Our target is a chitinase from a flowering plant, possibly just one domain of it: MTVQPPKPSSHAVITGQWEPSTTDRAAGRVPGFGVITNIVNGGIECGHGHDNCVADRIGFYKRYCNIFGIGYGGNLDCYKQSPFA

Our starting binder is an antibody Fv: VH: QVQLQESGPGLVKPSETLSLTCAVSGYSISSGIFWGWIRQPPGKGLEWIGSIFLSIPPDYNPSLKSRVTISVDTSKNQFSLKLSSVTAADTAVYYCAGRSLFIAGIHNWGQGTLVTVSS VL: QSVLTQPPSVSAAPGQKVTISCSGSSSNIGFGYVSWYQQLPGTAPKLLIYDNNKRSSGIPDRFSGSKSGTSATLGITGLQTGDEADYYCGTIDDSLGDVFGGGTKLEIK

Co-folded model of the target and the binder:
């Protein structure tokens, strides 16, 4: 069994409280909306380059941010992130 | 400048529901802020109760989750706390607080309001 | 008691330096960014340090933070009588949510 860093909650990421481990950073898992996608469905959607479902999630996220007048932040996709699980 | 002000009864009887409101001024409650509640029993440390962001379900301290409800009233620019079935252990200063999206640390704090649970 | 362990008190003379420790575990300090709060007597807490070592707006550079492994440290140099307060560390725990240290009372003598 391969030991992996713990998968953060979406809350810990979106509040900015999660600090990625060295293993997470090497895997491309950095704070931002992209790693939230990885938490939710990374095994299917992340780590294989452009993915239409990832792009759709980013589109929804941007619409909500625009409605509420908030910035998107960086690191929006998980195209080059290794999946958590 | 964002300002937060707690309001509600200072005395609550055991087994009843503690109910507080936080009025937000200088900023829209619909903006990108996680709104939350933290309490501090007299002479003791800080305890996070929970937080809420827009229409996303609230996140609660697991030790309180069964008794706590946090909600937002956008028309009044307020958010609230309800803590059911209170005991003397719930006596504390209650702070409302704000945290920005993707920025760690609790940047905005209310002045705090003491709630005493007593017969 | 508190998930994060801090010394109950520290003391030093004006102009000197202190450090305040905060000990946790891989599920909290080893997992999330550490913040530090100052609570002056009779007031709400105020954010001093976030993201382990970044000063909040308006906080002078004599306040500093650092993190190593599962421990964090607040450093205060050039101590002034107005620094007399309670200091709390805080972080996110991967299962408990936000957790705080028990607080450290700084006395200036």
């Amino acid at each position: 069994m391969t030991v992996q860093p713990p998968k953060p909650s979406s809350h810990a990421v979106i509040t900015g409280q999660w600090e990625p481990s060295t293993t997470d950073r090497a895997a491309g898992r950095v704070p931002g909306f992209g790693v939230i996608t990885n938490i939710v469905n990374g095994g299917i959607e992340c780590g294989h380059g452009h993915d239409n479902c990832v792009a759709d999630r980013i589109g929804f996220y941007k619409r909500y941010c625009n409605i509420f007048g908030i910035g998107y932040g960086g690191n929006l996709d998980c195209y080059k992130q290794s999946p958590f699980a | 400048q964002v300002q937060l002000q707690e309001s509600g009864p200072g005395l609550v009887k055991p087994s009843e529901t503690l109910s507080l409101t936080c009025a937000v001024s200088g900023y829209s409650i619909s903006s990108g802020i996680f709104w939350g509640w933290i309490r501090q029993p007299p002479g003791k440390g800080l305890e996070w109760i929970g937080s809420i962001f827009l229409s996303i379900p609230p996140d609660y301290n697991p030790s309180l989750k069964s008794r706590v409800t946090i909600s937002v009233d956008t028309s009044k620019n307020q958010f609230s706390l309800k803590l059911s079935s209170v005991t003397a252990a719930d006596t504390a200063v209650y702070y409302c607080a704000g945290r920005s999206l993707f920025i760690a640390g609790i940047h905005n704090w209310g002045q705090g309001t003491l709630v005493t649970v007593s017969s | 008691q508190s998930v994060l362990t801090q010394p109950p008190s520290v003391s030093a003379a004006p102009g000197q330096k202190v450090t305040i420790s905060c000990s946790g575990s891989s599920s909290n300090i080893g997992f999330g960014y550490v913040s530090w709060y100052q609570q002056l007597p009779g007031t709400a807490p105020k954010l001093l340090i976030y993201d382990n070592n970044k000063r909040s707006s308006g906080i002078p550079d004599r306040f500093s933070g650092s993190k190593s492994g599962t421990s964090a440290t607040l450093g205060i140099t050039g101590l002034q009588t107005g620094d007399e307060a309670d200091y709390y560390c805080g972080t996110i725990d991967d299962s408990l949510g936000d957790v705080f240290g028990g607080g450290t009372k700084l006395e200036i003598k």

HC and LC mark the antibody's heavy and light chain residues, and the rest belong to the target. Numbering runs sequentially along each chain. The structures are predicted and the binding outcomes computed from them, so nothing here is measured.

The site centres on a helical stretch, His11 to Thr15, and the following loop, Gly16 to Pro20. The heavy chain mainly meets the helix, with Phe68 nearby, while the light chain mainly meets the loop.

## Trial 1: HC Ala104Asn

Once HC Ala104Asn is in place, the binder is predicted to hold the target more loosely. The alanine, in CDR-H3, rests against Gln17. With asparagine, no reliable binding arrangement emerges, perhaps because a larger, polar group fits poorly. The starting design remains the running best.

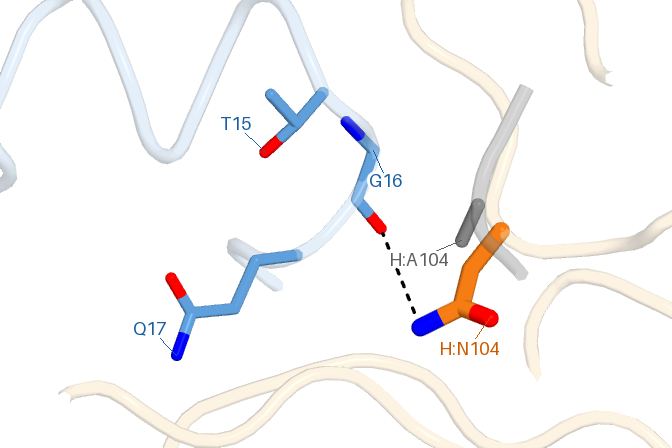
HC Ala104Asn is shown with the old side chain gray, the new one orange, and target Thr15, Gly16 and Gln17 blue. Each close-up shows one of several predicted models, with close polar atoms joined by dashes; some don't hold up in repeat predictions, and the text doesn't count them.

## Trial 2: HC Phe102Lys

With HC Phe102Lys applied, predicted binding is reduced. This CDR-H3 phenylalanine lies against Val13, Ile14 and Gly32, and shares a backbone hydrogen bond with Ile14. Lysine leaves the docking uncertain, plausibly because it brings charge to a greasy patch. We keep phenylalanine.

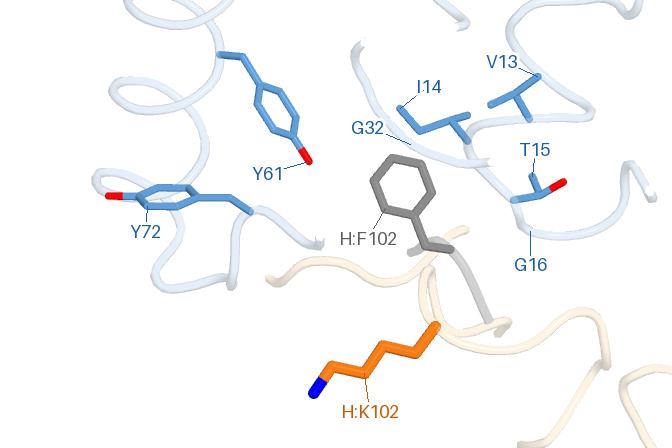
HC Phe102Lys is overlaid on the earlier pose, near target Val13, Ile14 and Gly32.

## Trial 3: LC Asp98Asn

LC Asp98Asn is expected to leave the binder attached far less tightly. The CDR-L3 aspartate hydrogen-bonds to Gln17, whereas the variant cannot be placed reliably. Asparagine is nearly the same size, suggesting that the charge or the second accepting oxygen matters. Aspartate stays.

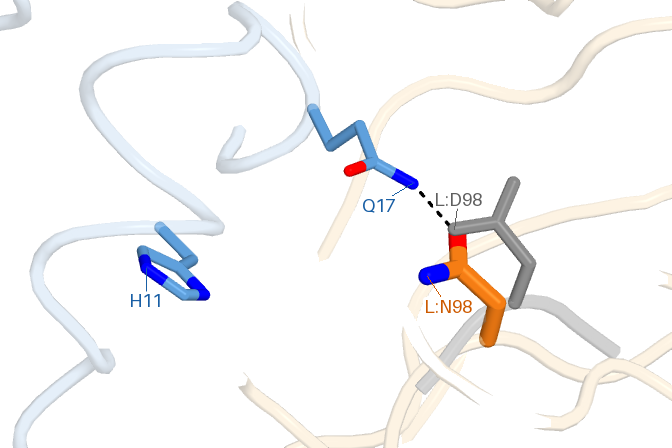
LC Asp98Asn appears beside target His11 and Gln17.

## Trial 4: HC Ser30Leu

Computed binding with HC Ser30Leu improves. Serine, in CDR-H1, only grazes Phe68, while leucine packs against it. A longer, nonpolar side chain probably buries more of that ring. This variant becomes the running best.

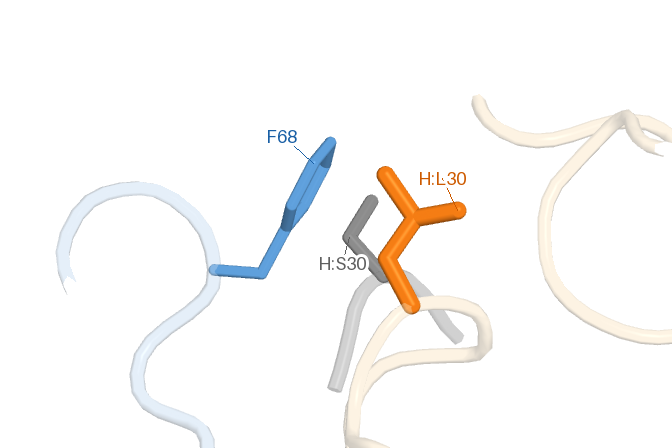
HC Ser30Leu is drawn with target Phe68.

## Trial 5: LC Asp98Pro

Upon LC Asp98Pro, the complex is predicted to form far less readily, and its geometry is uncertain. Proline cannot supply aspartate's side-chain hydrogen bond to Gln17, and it may also distort the binder's loop. We set it aside.

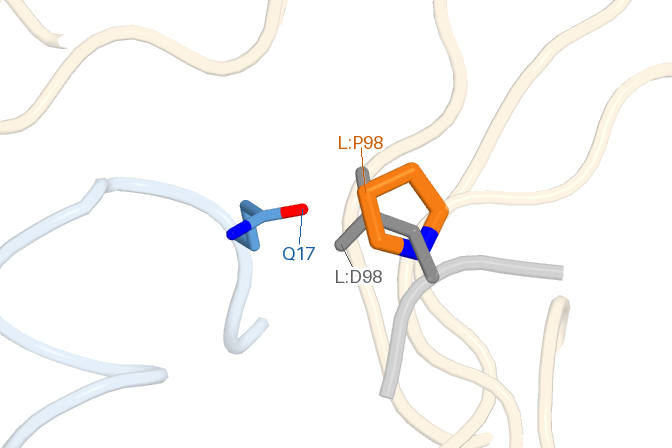
LC Asp98Pro is shown near target Gln17.

## Trial 6: HC Leu30Phe

If we make HC Leu30Phe, the binder is expected to bind about as strongly. Both side chains lean on Phe68, so nonpolar contact seems sufficient, with no evident bonus for a ring. Leucine is carried forward.

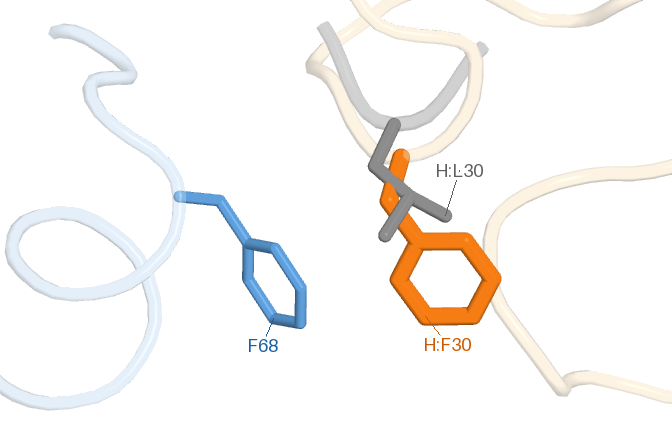
HC Leu30Phe appears next to target Phe68.

## Trial 7: LC Tyr33Trp

Once LC Tyr33Trp is introduced, modelled binding is much looser. This CDR-L1 tyrosine lies against Trp18 and Glu19 while its backbone hydrogen-bonds to that of Gln17. Tryptophan gives no dependable placement, and its bulk may upset that close fit. We retain tyrosine.

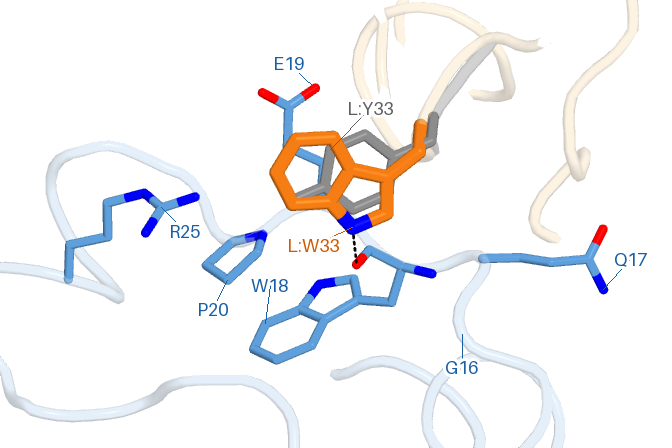
LC Tyr33Trp is shown with target Gly16 through Pro20 and Arg25.

## Trial 8: LC Asp51Tyr

With LC Asp51Tyr applied, predicted binding is enhanced. Old and new residues alike, in CDR-L2, merely brush Gly16, so the contacts do not explain the gain. The substitution joins HC Ser30Leu in the running best.

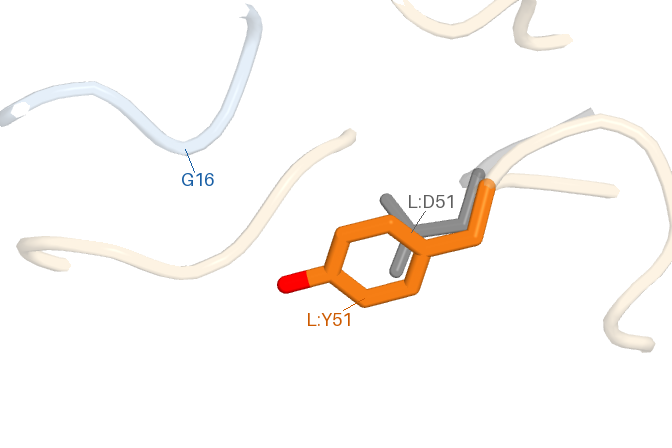
LC Asp51Tyr is drawn beside target Gly16.

## Trial 9: LC Ile92His

LC Ile92His is expected to leave the binder with a far weaker grip. The CDR-L3 isoleucine nestles against Ala12 and Gln17, but with histidine the docking is unresolved. A flat, polar ring may be a poor replacement for a branched hydrocarbon here. Isoleucine stays.

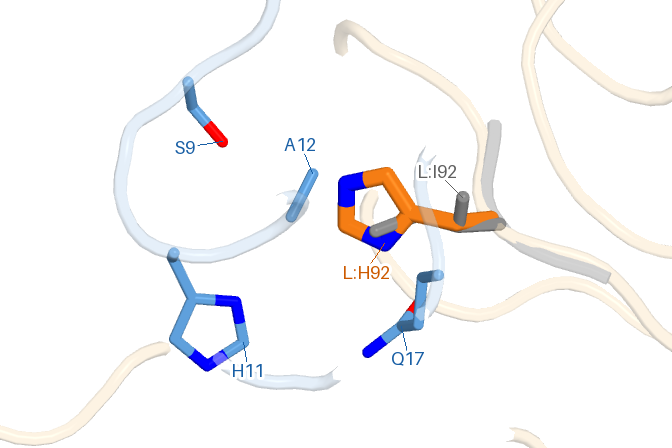
LC Ile92His appears among target Ser9, His11, Ala12 and Gln17.

## Trial 10: HC Phe34Tyr

Computed binding with HC Phe34Tyr worsens. This CDR-H1 position keeps its packing with Ile14 and Thr15, and now touches and hydrogen-bonds to His11. Elsewhere, HC Phe102 reaches Ile36 and LC Tyr33 packs against Gln17. These added contacts do not explain the loss, although the hydroxyl may be costly to bury. The running best is unchanged.

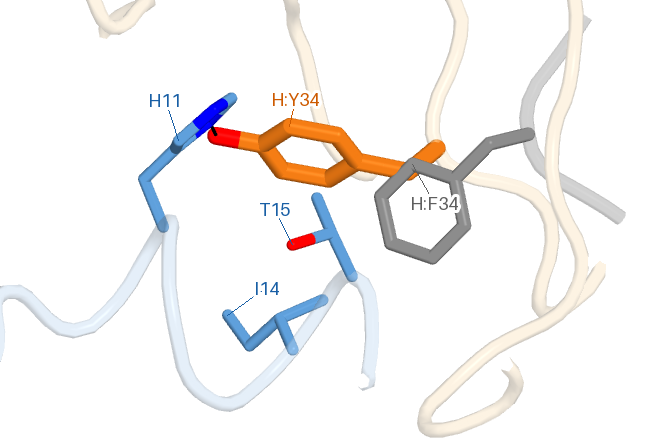
HC Phe34Tyr is shown with target His11, Ile14 and Thr15.

## Trial 11: LC Phe31Trp

Upon LC Phe31Trp, the complex is predicted to form less readily. In CDR-L1, tryptophan preserves the contacts with Pro8, Ala12 and Trp18 and the backbone hydrogen bond to Glu19, but loses Pro6. Although LC Tyr33 gains packing with Gln17, the larger ring seems to fit less well. We keep phenylalanine.

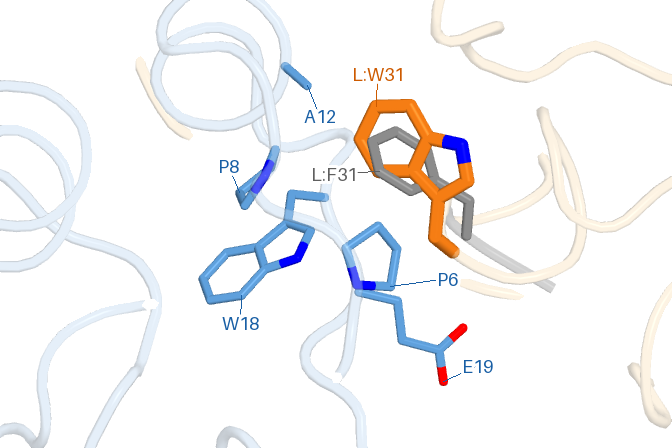
LC Phe31Trp appears with target Pro6, Pro8, Ala12, Trp18 and Glu19.

## Trial 12: HC Phe102Gln

If we make HC Phe102Gln, the binder is expected to bind far less strongly. Glutamine has no lasting contact with the target, giving up Val13, Ile14 and Gly32 along with the backbone hydrogen bond. Again, a polar side chain seems unsuited to this patch. New contacts of HC Phe53 with Ile70, HC Leu54 with Tyr64 and HC Ala104 with Gln17 do not compensate, and we drop the variant.

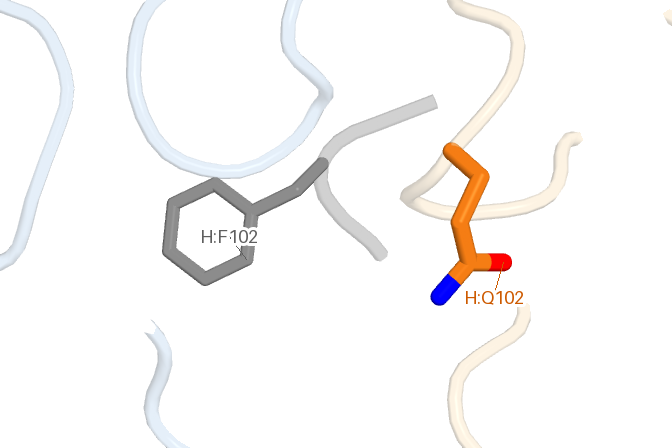
HC Phe102Gln is shown with the old binder overlaid on the new pose and no target residue near enough to draw.

## Trial 13: LC Tyr33Gln

Once LC Tyr33Gln is in place, modelled binding is much looser, with no trustworthy arrangement of the complex. Glutamine lacks the ring that lies against Trp18 and Glu19. Since tryptophan also fares badly, the fit probably depends on tyrosine's particular size and shape. Tyrosine stays.

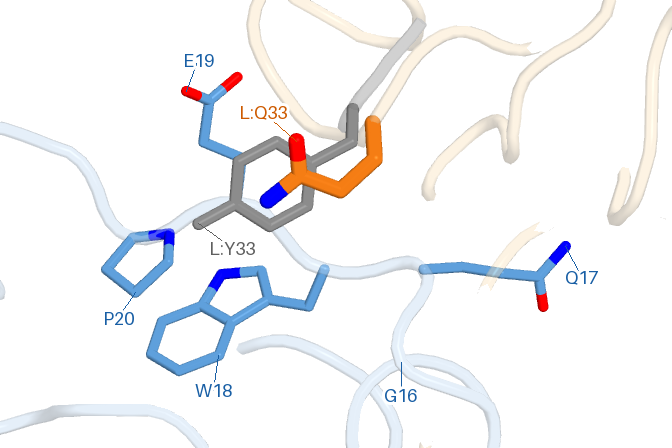
LC Tyr33Gln is drawn alongside target Gly16 through Pro20.

## Trial 14: HC Phe34Ile

With HC Phe34Ile applied, predicted binding is enhanced. Isoleucine still meets Ile14 and Thr15, but the surroundings adjust. His11 gains packing from framework residue HC Trp48 and a hydrogen bond from LC Asp98, and LC Tyr33 packs against Gln17. Meanwhile, HC Arg99 loses Gln17 and LC Phe31 loses Ala12. A smaller side chain may let the target helix settle in, where tyrosine might crowd it. This becomes the running best.

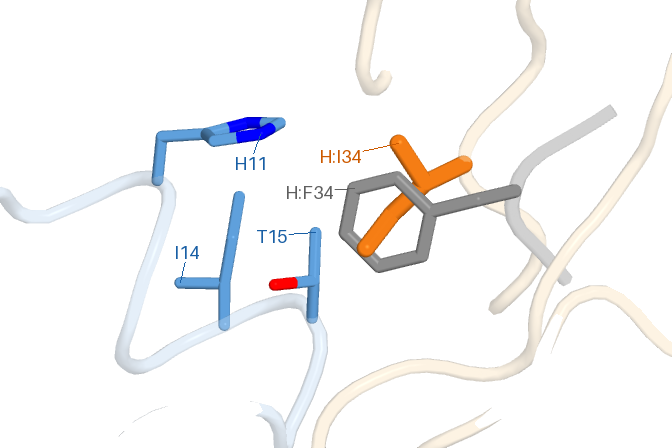
HC Phe34Ile appears beside target His11, Ile14 and Thr15.

## Trial 15: HC Leu101Ile

HC Leu101Ile is expected to leave the binder attached less tightly. Both isomers touch Ile14 from CDR-H3, and HC Phe102 even gains Ile36, so the contacts offer no clear reason. Branching nearer the backbone may strain the loop. We retain leucine.

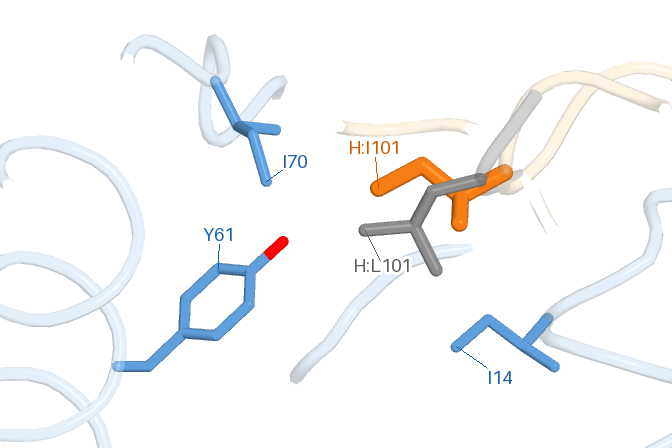
HC Leu101Ile is shown with target Ile14, Tyr61 and Ile70.

## Trial 16: HC Phe102Gly

Computed binding with HC Phe102Gly worsens. The backbone hydrogen bond to Ile14 survives, and HC Leu54 picks up Phe68, but the ring's packing with Val13, Ile14 and Gly32 disappears. That suggests the ring contributes something the backbone alone cannot, and we keep it.

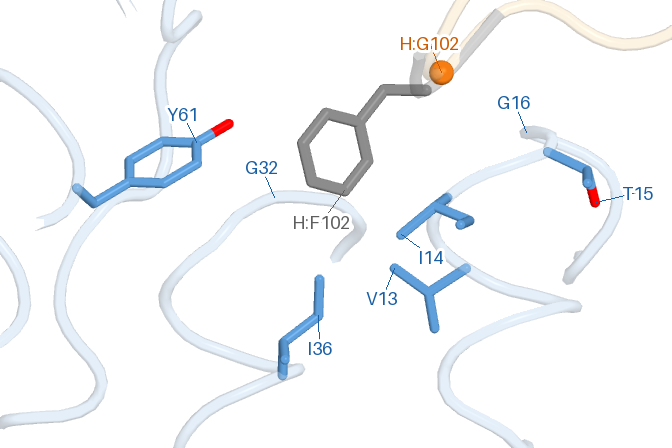
HC Phe102Gly is drawn near target Val13, Ile14 and Gly32.

## Trial 17: LC Thr91Tyr

Upon LC Thr91Tyr, the complex is predicted to form far less readily. The CDR-L3 threonine only skims Gln17, and tyrosine leaves the binder's placement in doubt. Light contact need not mean spare room, and the ring may disturb neighbouring binder residues. Threonine stays.

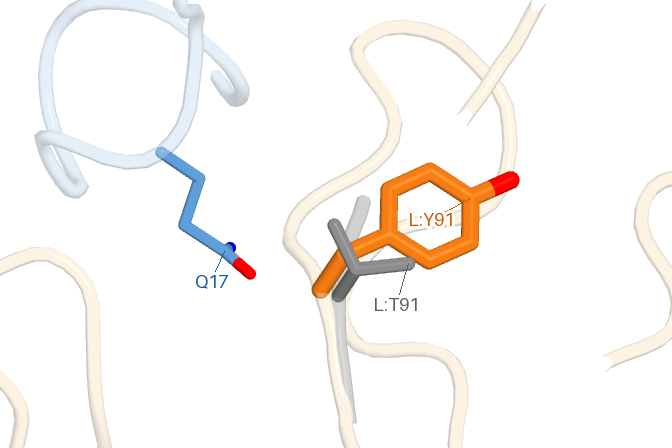
LC Thr91Tyr is overlaid on the earlier pose, beside target Gln17.

## The resulting design

The overall best carries HC Ser30Leu, HC Phe34Ile and LC Asp51Tyr. Its interface is confidently modelled, and its predicted binding is far better than at the start.

Here is its sequence: VH: QVQLQESGPGLVKPSETLSLTCAVSGYSILSGIIWGWIRQPPGKGLEWIGSIFLSIPPDYNPSLKSRVTISVDTSKNQFSLKLSSVTAADTAVYYCAGRSLFIAGIHNWGQGTLVTVSS VL: QSVLTQPPSVSAAPGQKVTISCSGSSSNIGFGYVSWYQQLPGTAPKLLIYYNNKRSSGIPDRFSGSKSGTSATLGITGLQTGDEADYYCGTIDDSLGDVFGGGTKLEIK

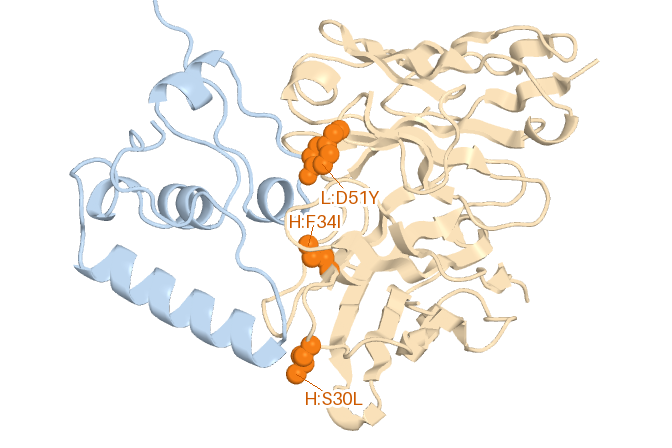
The final complex shows the target in pale blue, the binder in pale orange and the substituted side chains as orange spheres.

So what does this target want? Along its helix, the predictions favor closely fitted nonpolar side chains around Ile14: phenylalanine at HC 102, leucine at HC 101, and isoleucine over either ring tried at HC 34. For Phe68, leucine and phenylalanine at HC 30 serve about equally.

Along the target loop, they favor LC Phe31 and LC Tyr33, which combine ring packing with backbone hydrogen bonds. They also favor nonpolar LC Ile92 against Ala12 and Gln17, and the carboxylate of LC Asp98 for bonding to His11 and Gln17. Tyrosine is preferred to aspartate at LC 51, for reasons that remain unclear.

The predictions argue against polar replacements at HC 102, HC 104 and LC 92, against removing the ring at HC 102 or LC 33, and against giving up LC Asp98. They also discourage extra bulk at LC 31, LC 33 and LC 91.